Biochemist: The target is Doc, the "death on curing" toxin, from Gemmataceae, possibly just one domain of it. The binder is a 66-residue minibinder.

Target: MSFDVSANAREDVAAAIRVYNTHPEPNGGALLAEIEAAFVRIAEMPRLCSPVEDGVPGCEIREYFIERFRQRVIYLMNGDDVLVVAVVHATRRTGAWHRNLPTDPPAGAS

Starting binder: RPLSELTPEEKARKLRFIAARVDFALGVYEIQVRKGGLSEKEAERVKKIFEDFLRKLREEAERVAQ

Where does the binder sit?

Structural biologist: Its first helix lies against two target helices and a short strand near the target's N-terminus, a surface of mixed hydrophobic and charged residues. Every structure and outcome here comes from a computer prediction, and none has been confirmed by experiment. Each mutant is compared with the baseline, the best design up to that point.

Biochemist: Binder Ala20 rests against target Phe3. Does Ala20Met retain, exceed or fall short of the baseline's binding?

Structural biologist: It falls short in the prediction. Methionine still meets Phe3, but target Arg10 loses a backbone hydrogen bond with binder Asp23 and its contact with binder Val28. The longer side chain may nudge the helix out of place.

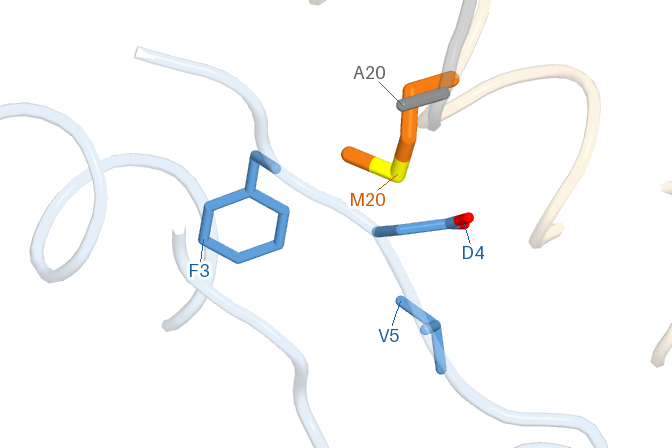
Ala20Met near target Phe3, Asp4 and Val5, with the old side chain gray, the new one orange and target residues blue. Only one of the repeated predictions is pictured each time, with dashes for its possible hydrogen bonds; only those that persist from model to model count as bonds in the text.

Biochemist: Binder Ile31 lies against target Arg10, Glu11 and Ala14. What's the verdict on Ile31Thr?

Structural biologist: Unfavorable, with far weaker predicted binding. The model cannot place this mutant reliably. Threonine keeps the branching but is smaller and more polar, so it probably covers Ala14 and the stems of the charged side chains less well.

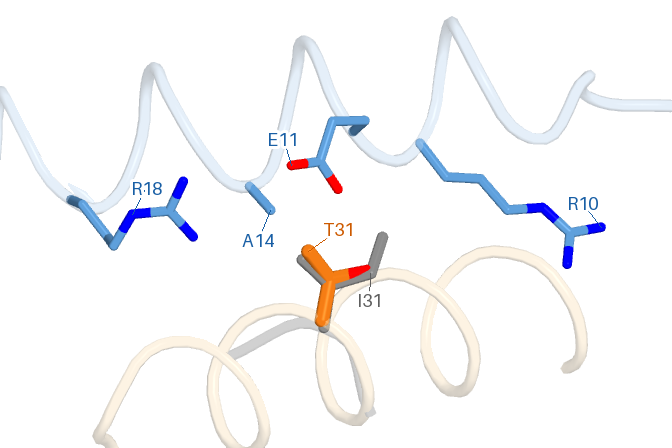
Ile31Thr with target Arg10, Glu11, Ala14 and Arg18.

Biochemist: Would Ile31Glu, at the same spot, damage the interface?

Structural biologist: Yes, binding likely suffers badly, and again no dependable arrangement emerges. Glutamate could in principle pair with target Arg10, but it also brings negative charge toward Glu11 and gives up isoleucine's hydrophobic surface.

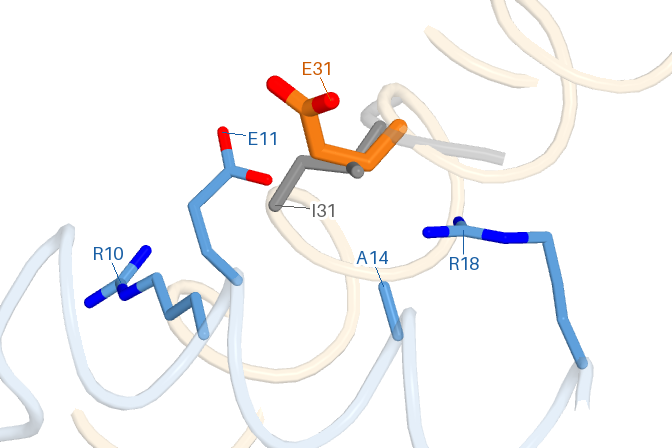
Ile31Glu overlaid on the baseline pose, with target Arg10, Glu11, Ala14 and Arg18.

Biochemist: Binder Phe24 nestles among target Val5, Arg10, Val13, Leu32, Ile35, Glu36 and Phe39. Is Phe24Met a stronger binder?

Structural biologist: No, it is predicted to be much weaker, with the docking left uncertain. Methionine is hydrophobic too, but a thin, flexible chain presumably cannot fill this pocket as a broad ring does.

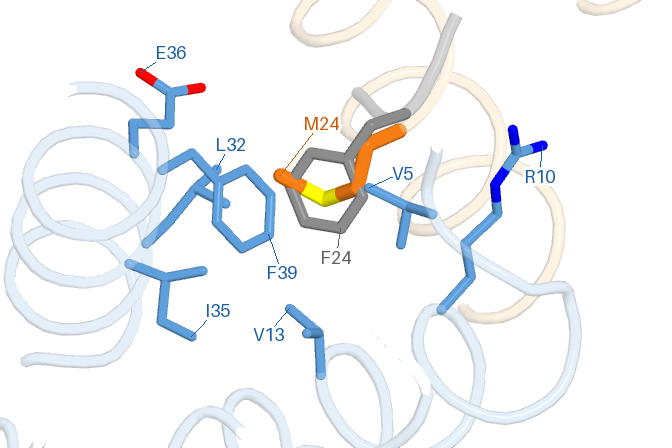
Phe24Met among target Val5, Arg10, Val13, Leu32, Ile35, Glu36 and Phe39.

Biochemist: Binder Val28 touches target Arg10, Val13 and Ala14. Would ordering Val28Tyr give me a better binder?

Structural biologist: No, I'd expect a far worse one. The model finds no convincing fit. Valine sits close against the target helix, where there is probably too little room for a tyrosine ring.

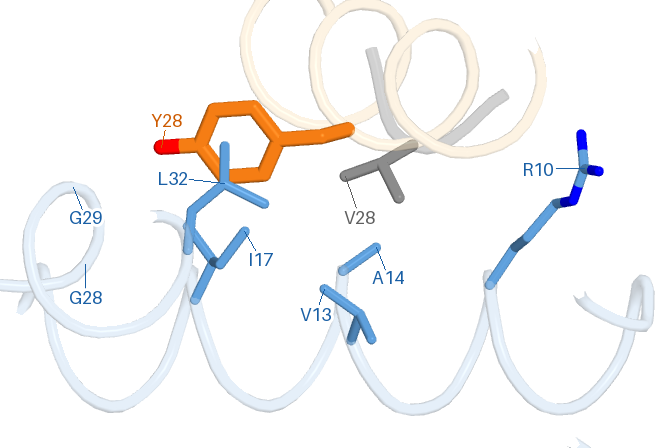
Val28Tyr overlaid on the baseline pose, near target Arg10, Val13, Ala14, Ile17 and Leu32.

Biochemist: Binder Arg21 forms a salt bridge with target Glu36. Would you expect Arg21His to loosen the hold?

Structural biologist: Yes, the predicted hold loosens sharply, and the binder's position becomes unclear. Histidine is shorter and mostly uncharged at neutral pH, so it is unlikely to sustain that ion pair.

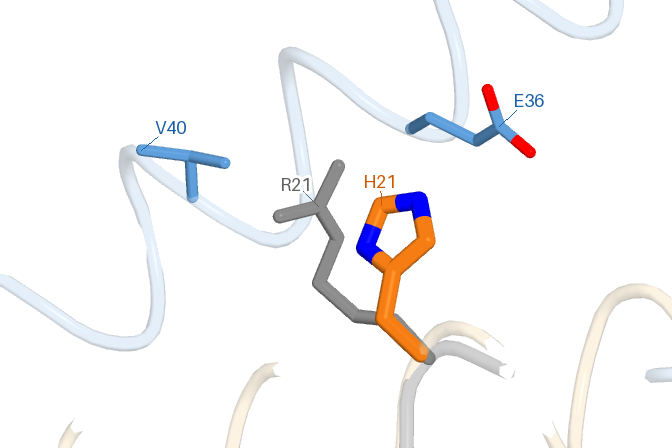
Arg21His beside target Glu36 and Val40.

Biochemist: Binder Lys35 leans on target Arg18. How does Lys35Glu measure up against the baseline?

Structural biologist: It exceeds it in predicted binding and becomes the new baseline. Glutamate forms a salt bridge with Arg18, where lysine put two positive charges together. That seems to outweigh its closeness to target Glu11 and a lost contact between binder Phe24 and target Ile35.

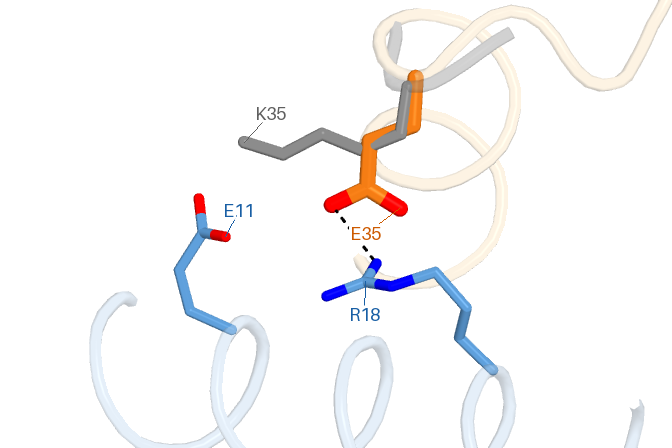
Lys35Glu with target Glu11 and Arg18.

Biochemist: So binder Glu35 pairs with target Arg18 but sits near Glu11. What's the verdict on Glu35Arg?

Structural biologist: Unfavorable, with weaker predicted binding. Arginine bridges to Glu11 instead, and binder Phe24 regains target Ile35, but the Arg18 pairing is gone. Of these two target charges, Arg18 appears to be the more valuable partner here.

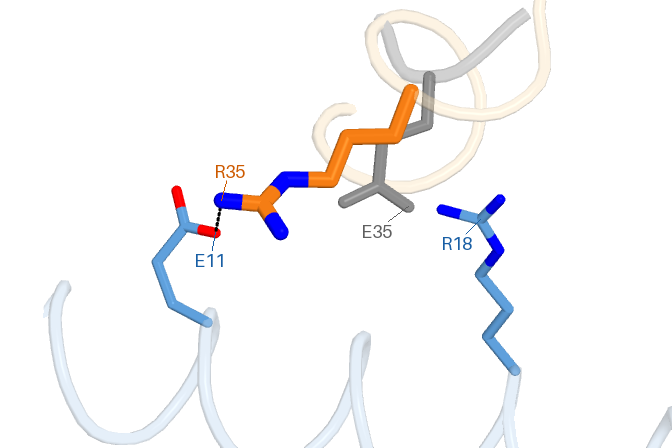
Glu35Arg with target Glu11 and Arg18.

Biochemist: Binder Gln32 only grazes target Ile17. Does Gln32Leu harm the interface?

Structural biologist: Yes, binding likely suffers. Leucine does reach target Ala14, Ile17 and Arg18, and binder Phe24 picks up target Ile35. But Phe24 loses target Glu36, and the salt bridge from binder Arg34 to target Glu11 breaks. The local gain may come at the cost of the fit elsewhere.

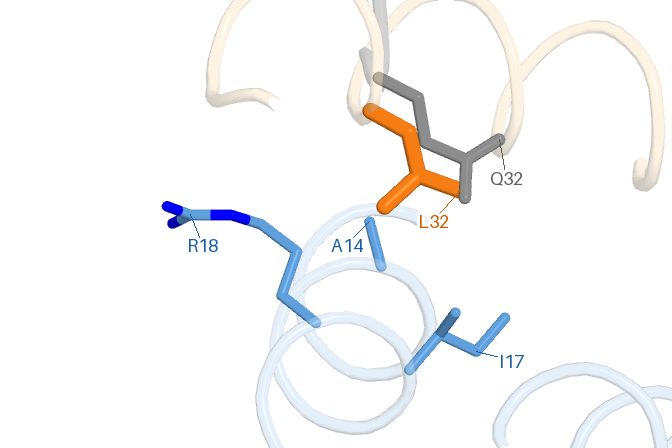
Gln32Leu against target Ala14, Ile17 and Arg18.

Biochemist: Back at binder Glu35, the partner of target Arg18, does Glu35Phe bind more strongly?

Structural biologist: No, it is computed to be far weaker. The ring lies against Arg18 but cannot form a salt bridge. Together with lysine and arginine, this suggests that the position benefits from negative charge more than from contact alone.

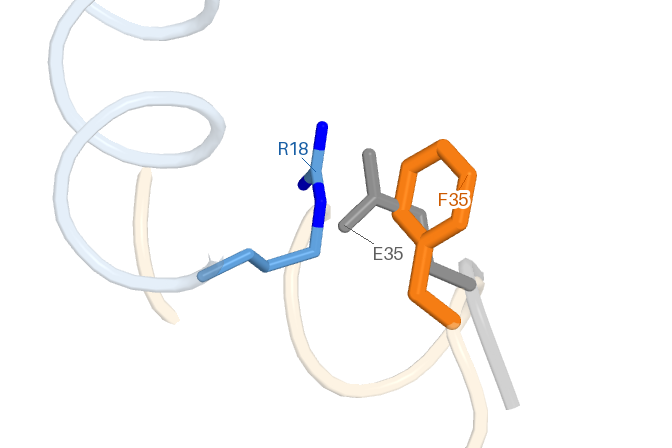
Glu35Phe beside target Arg18.

Biochemist: Binder Ile31 still covers target Arg10, Glu11 and Ala14. Would Ile31Arg be a better binder to order?

Structural biologist: No, a much worse one by prediction. Arginine bridges to Glu11 and keeps Ala14, and binder Arg21, Phe24 and Val28 gain contacts. However, target Arg10 loses its packing with binder positions 28 and 31 and its backbone hydrogen bond with Asp23. As with threonine and glutamate, a polar group seems a poor substitute for compact hydrophobic cover.

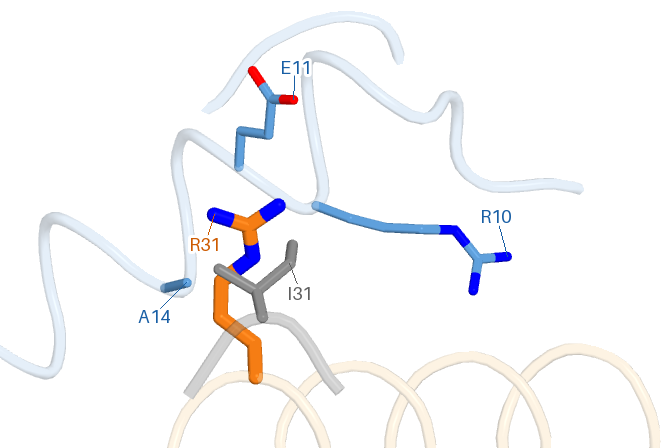
Ile31Arg with target Arg10, Glu11 and Ala14.

Biochemist: Phe53, on the binder's second helix, has no lasting contact with the target. Would Phe53Gln loosen the hold?

Structural biologist: No, it tightens the predicted hold, and this mutant becomes the baseline. Glutamine makes no consistent target contact either, so the contacts don't explain the gain. An effect on how the binder's helices settle is possible.

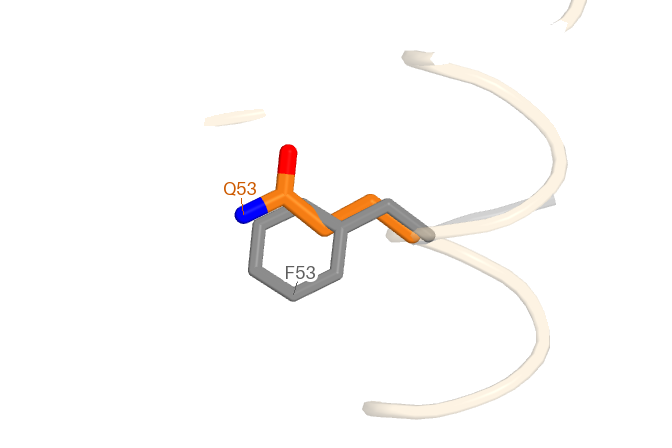
Phe53Gln, with no target residue close enough to be drawn.

Biochemist: Binder Arg45, on that same helix, also lacks a stable target contact. Does Arg45Gln retain, exceed or fall short of the baseline's binding?

Structural biologist: It retains it, with about the same predicted binding. Glutamine doesn't engage the target either, so there seems to be little to gain or lose. The baseline keeps Arg45.

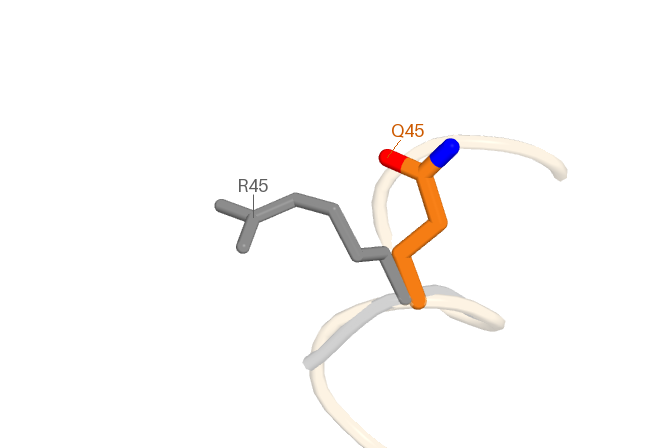
Arg45Gln, with no target residue near enough to show.

Biochemist: With Gln53 in place, binder Ile31 still meets target Arg10, Glu11 and Ala14. What's the verdict on Ile31Arg now?

Structural biologist: Unfavorable, with far weaker predicted binding, and this time the model settles on no clear complex. The same result in two backgrounds strengthens the case for a hydrophobic residue here.

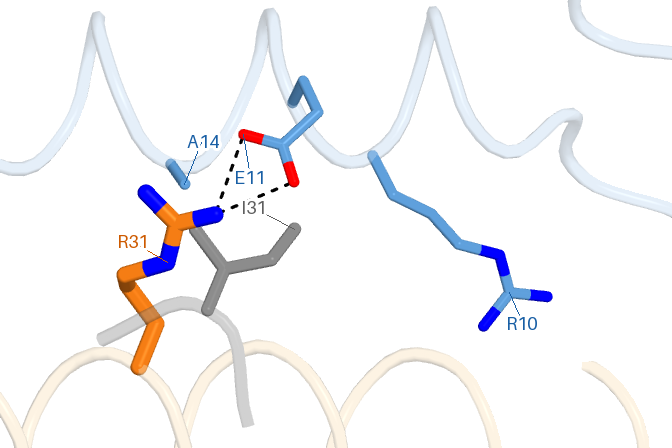
Ile31Arg in the Gln53 background, with target Arg10, Glu11 and Ala14.

Biochemist: Binder Phe17 sits on target Phe3, Phe39, Val40 and Ala43. Does Phe17Arg damage the interface?

Structural biologist: Yes, binding likely suffers severely, and no trustworthy placement remains. That patch is nonpolar, so arginine would probably bury a charge without a partner while giving up the aromatic packing.

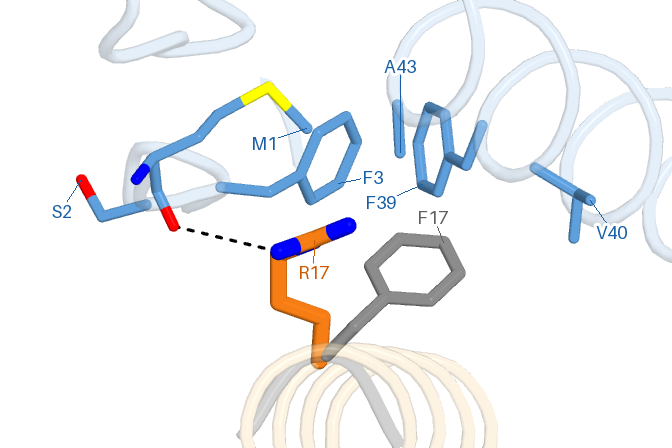
Phe17Arg near target Phe3, Phe39, Val40 and Ala43.

Biochemist: Binder Gln32 still just brushes target Ile17. Is Gln32Leu a stronger binder than the baseline carrying Gln53?

Structural biologist: Yes, it is predicted to be stronger, and it becomes the baseline. Leucine again covers target Ala14, Ile17 and Arg18, and binder Phe24 trades target Leu32 for Ile35. This time the binder's Arg34 salt bridge survives and its loop closes on target Arg18, with Gly36 making a backbone hydrogen bond and Leu38 packing alongside. Only position 53 differs from the earlier Gln32Leu mutant, so leucine's value apparently depends on that residue.

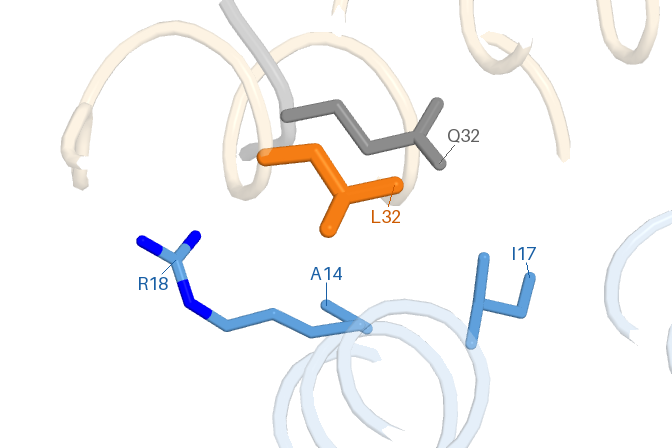
Gln32Leu in the Gln53 background, against target Ala14, Ile17 and Arg18.

Biochemist: Binder Ile49, on the second helix, contacts target Gly28, Gly29 and Leu32. Would ordering Ile49Phe get me a better binder?

Structural biologist: No, an equivalent one by prediction, so Ile49 stays. The ring keeps those contacts and adds target Ile17. Meanwhile target Glu11 loses both its salt bridge with binder Arg34 and its unfavorable closeness to binder Glu35. The gains and losses may cancel.

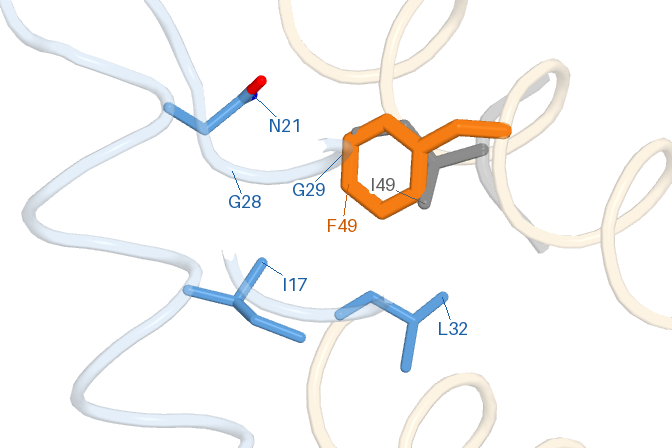
Ile49Phe with target Ile17, Asn21, Gly28, Gly29 and Leu32.

Biochemist: Binder Arg21 still pairs with target Glu36. Would you expect Arg21Gln to loosen the hold?

Structural biologist: Yes, greatly, according to the model. Glutamine touches Glu36 and hydrogen bonds to its backbone, but the salt bridge is gone. Binder Phe24 regains target Leu32, while the loop releases target Arg18 and binder Arg45 loses a hydrogen bond it had acquired to the backbone of target Asn21. Taken with histidine, this points to a need for a long, positively charged side chain.

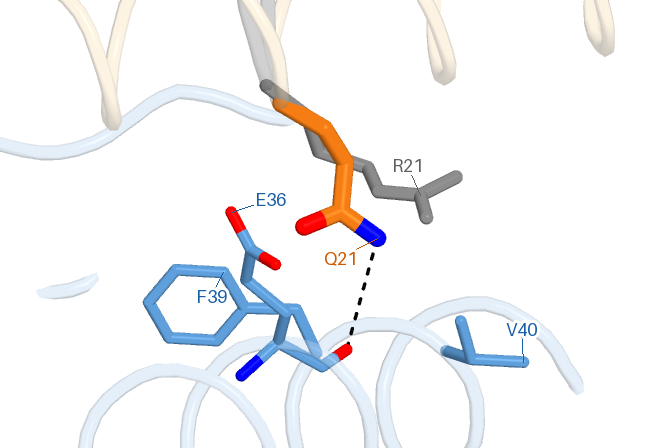
Arg21Gln with target Glu36, Phe39 and Val40.

Biochemist: Binder Asp23 lies near target Asp4 and holds target Arg10 through a salt bridge and a backbone hydrogen bond. How does Asp23Glu compare with the baseline?

Structural biologist: It falls far short in predicted binding. Glutamate stays near the like charge of Asp4 but loses both links to Arg10. Binder Phe24 gains contacts, yet Arg34 lets go of target Glu11 and Leu38 of target Arg18. The charge is unchanged, so the extra methylene probably spoils the geometry.

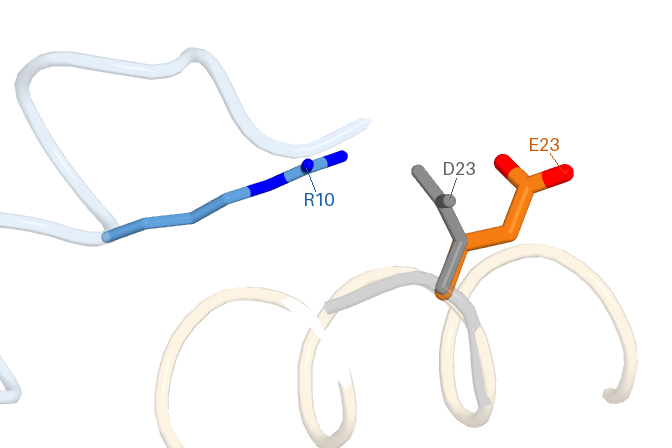
Asp23Glu beside target Arg10.

Biochemist: Which design comes out best overall?

Structural biologist: The one carrying Lys35Glu, Phe53Gln and Gln32Leu. It is predicted to bind far better than the start, with a confidently modelled interface.

Final binder: RPLSELTPEEKARKLRFIAARVDFALGVYEILVREGGLSEKEAERVKKIFEDQLRKLREEAERVAQ

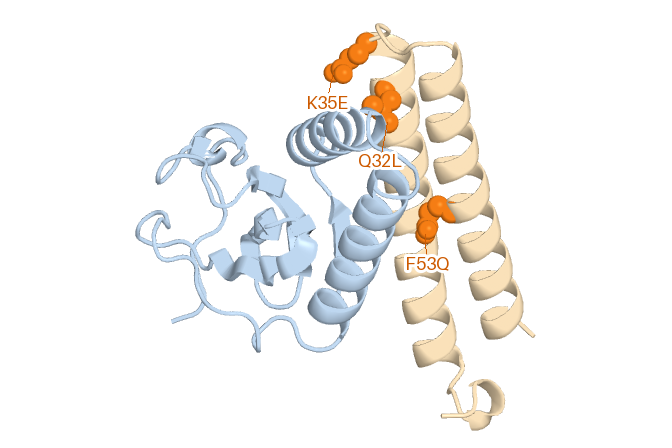
The whole final complex, with the target pale blue, the binder pale orange and side chains that differ from the start as orange spheres.

Biochemist: What does this target want from a binder?

Structural biologist: The predictions favor a hydrophobic stripe of well-matched side chains along the first helix. Binder Phe17 covers the patch around target Phe3 and Phe39, and Phe24 fills the pocket by target Val5, Val13 and Phe39. Binder positions 20 and 28 do best small, as alanine and valine, while 31 prefers isoleucine to every polar replacement tried.

Around that stripe, they favor precisely placed charges: binder Arg21 for target Glu36, Asp23 for target Arg10, and Glu35 near target Arg18. That last salt bridge accompanies the gain from Lys35Glu, though it is not evident in the final model, where the binder's loop holds Arg18.

Binder Leu32 is favored over target Ala14 and Ile17 when paired with Gln53, which in the final model touches target Leu32 and Glu36. The second helix shows some tolerance, accepting glutamine at 45 and phenylalanine at 49.

The predictions argue against bulk at binder positions 20 and 28, polar or charged groups at 17 and 31, a slimmer side chain at 24, a neutral one at 21, a longer acid at 23, and positive or aromatic residues at 35. An added contact is worth having only if the rest of the interface stays seated.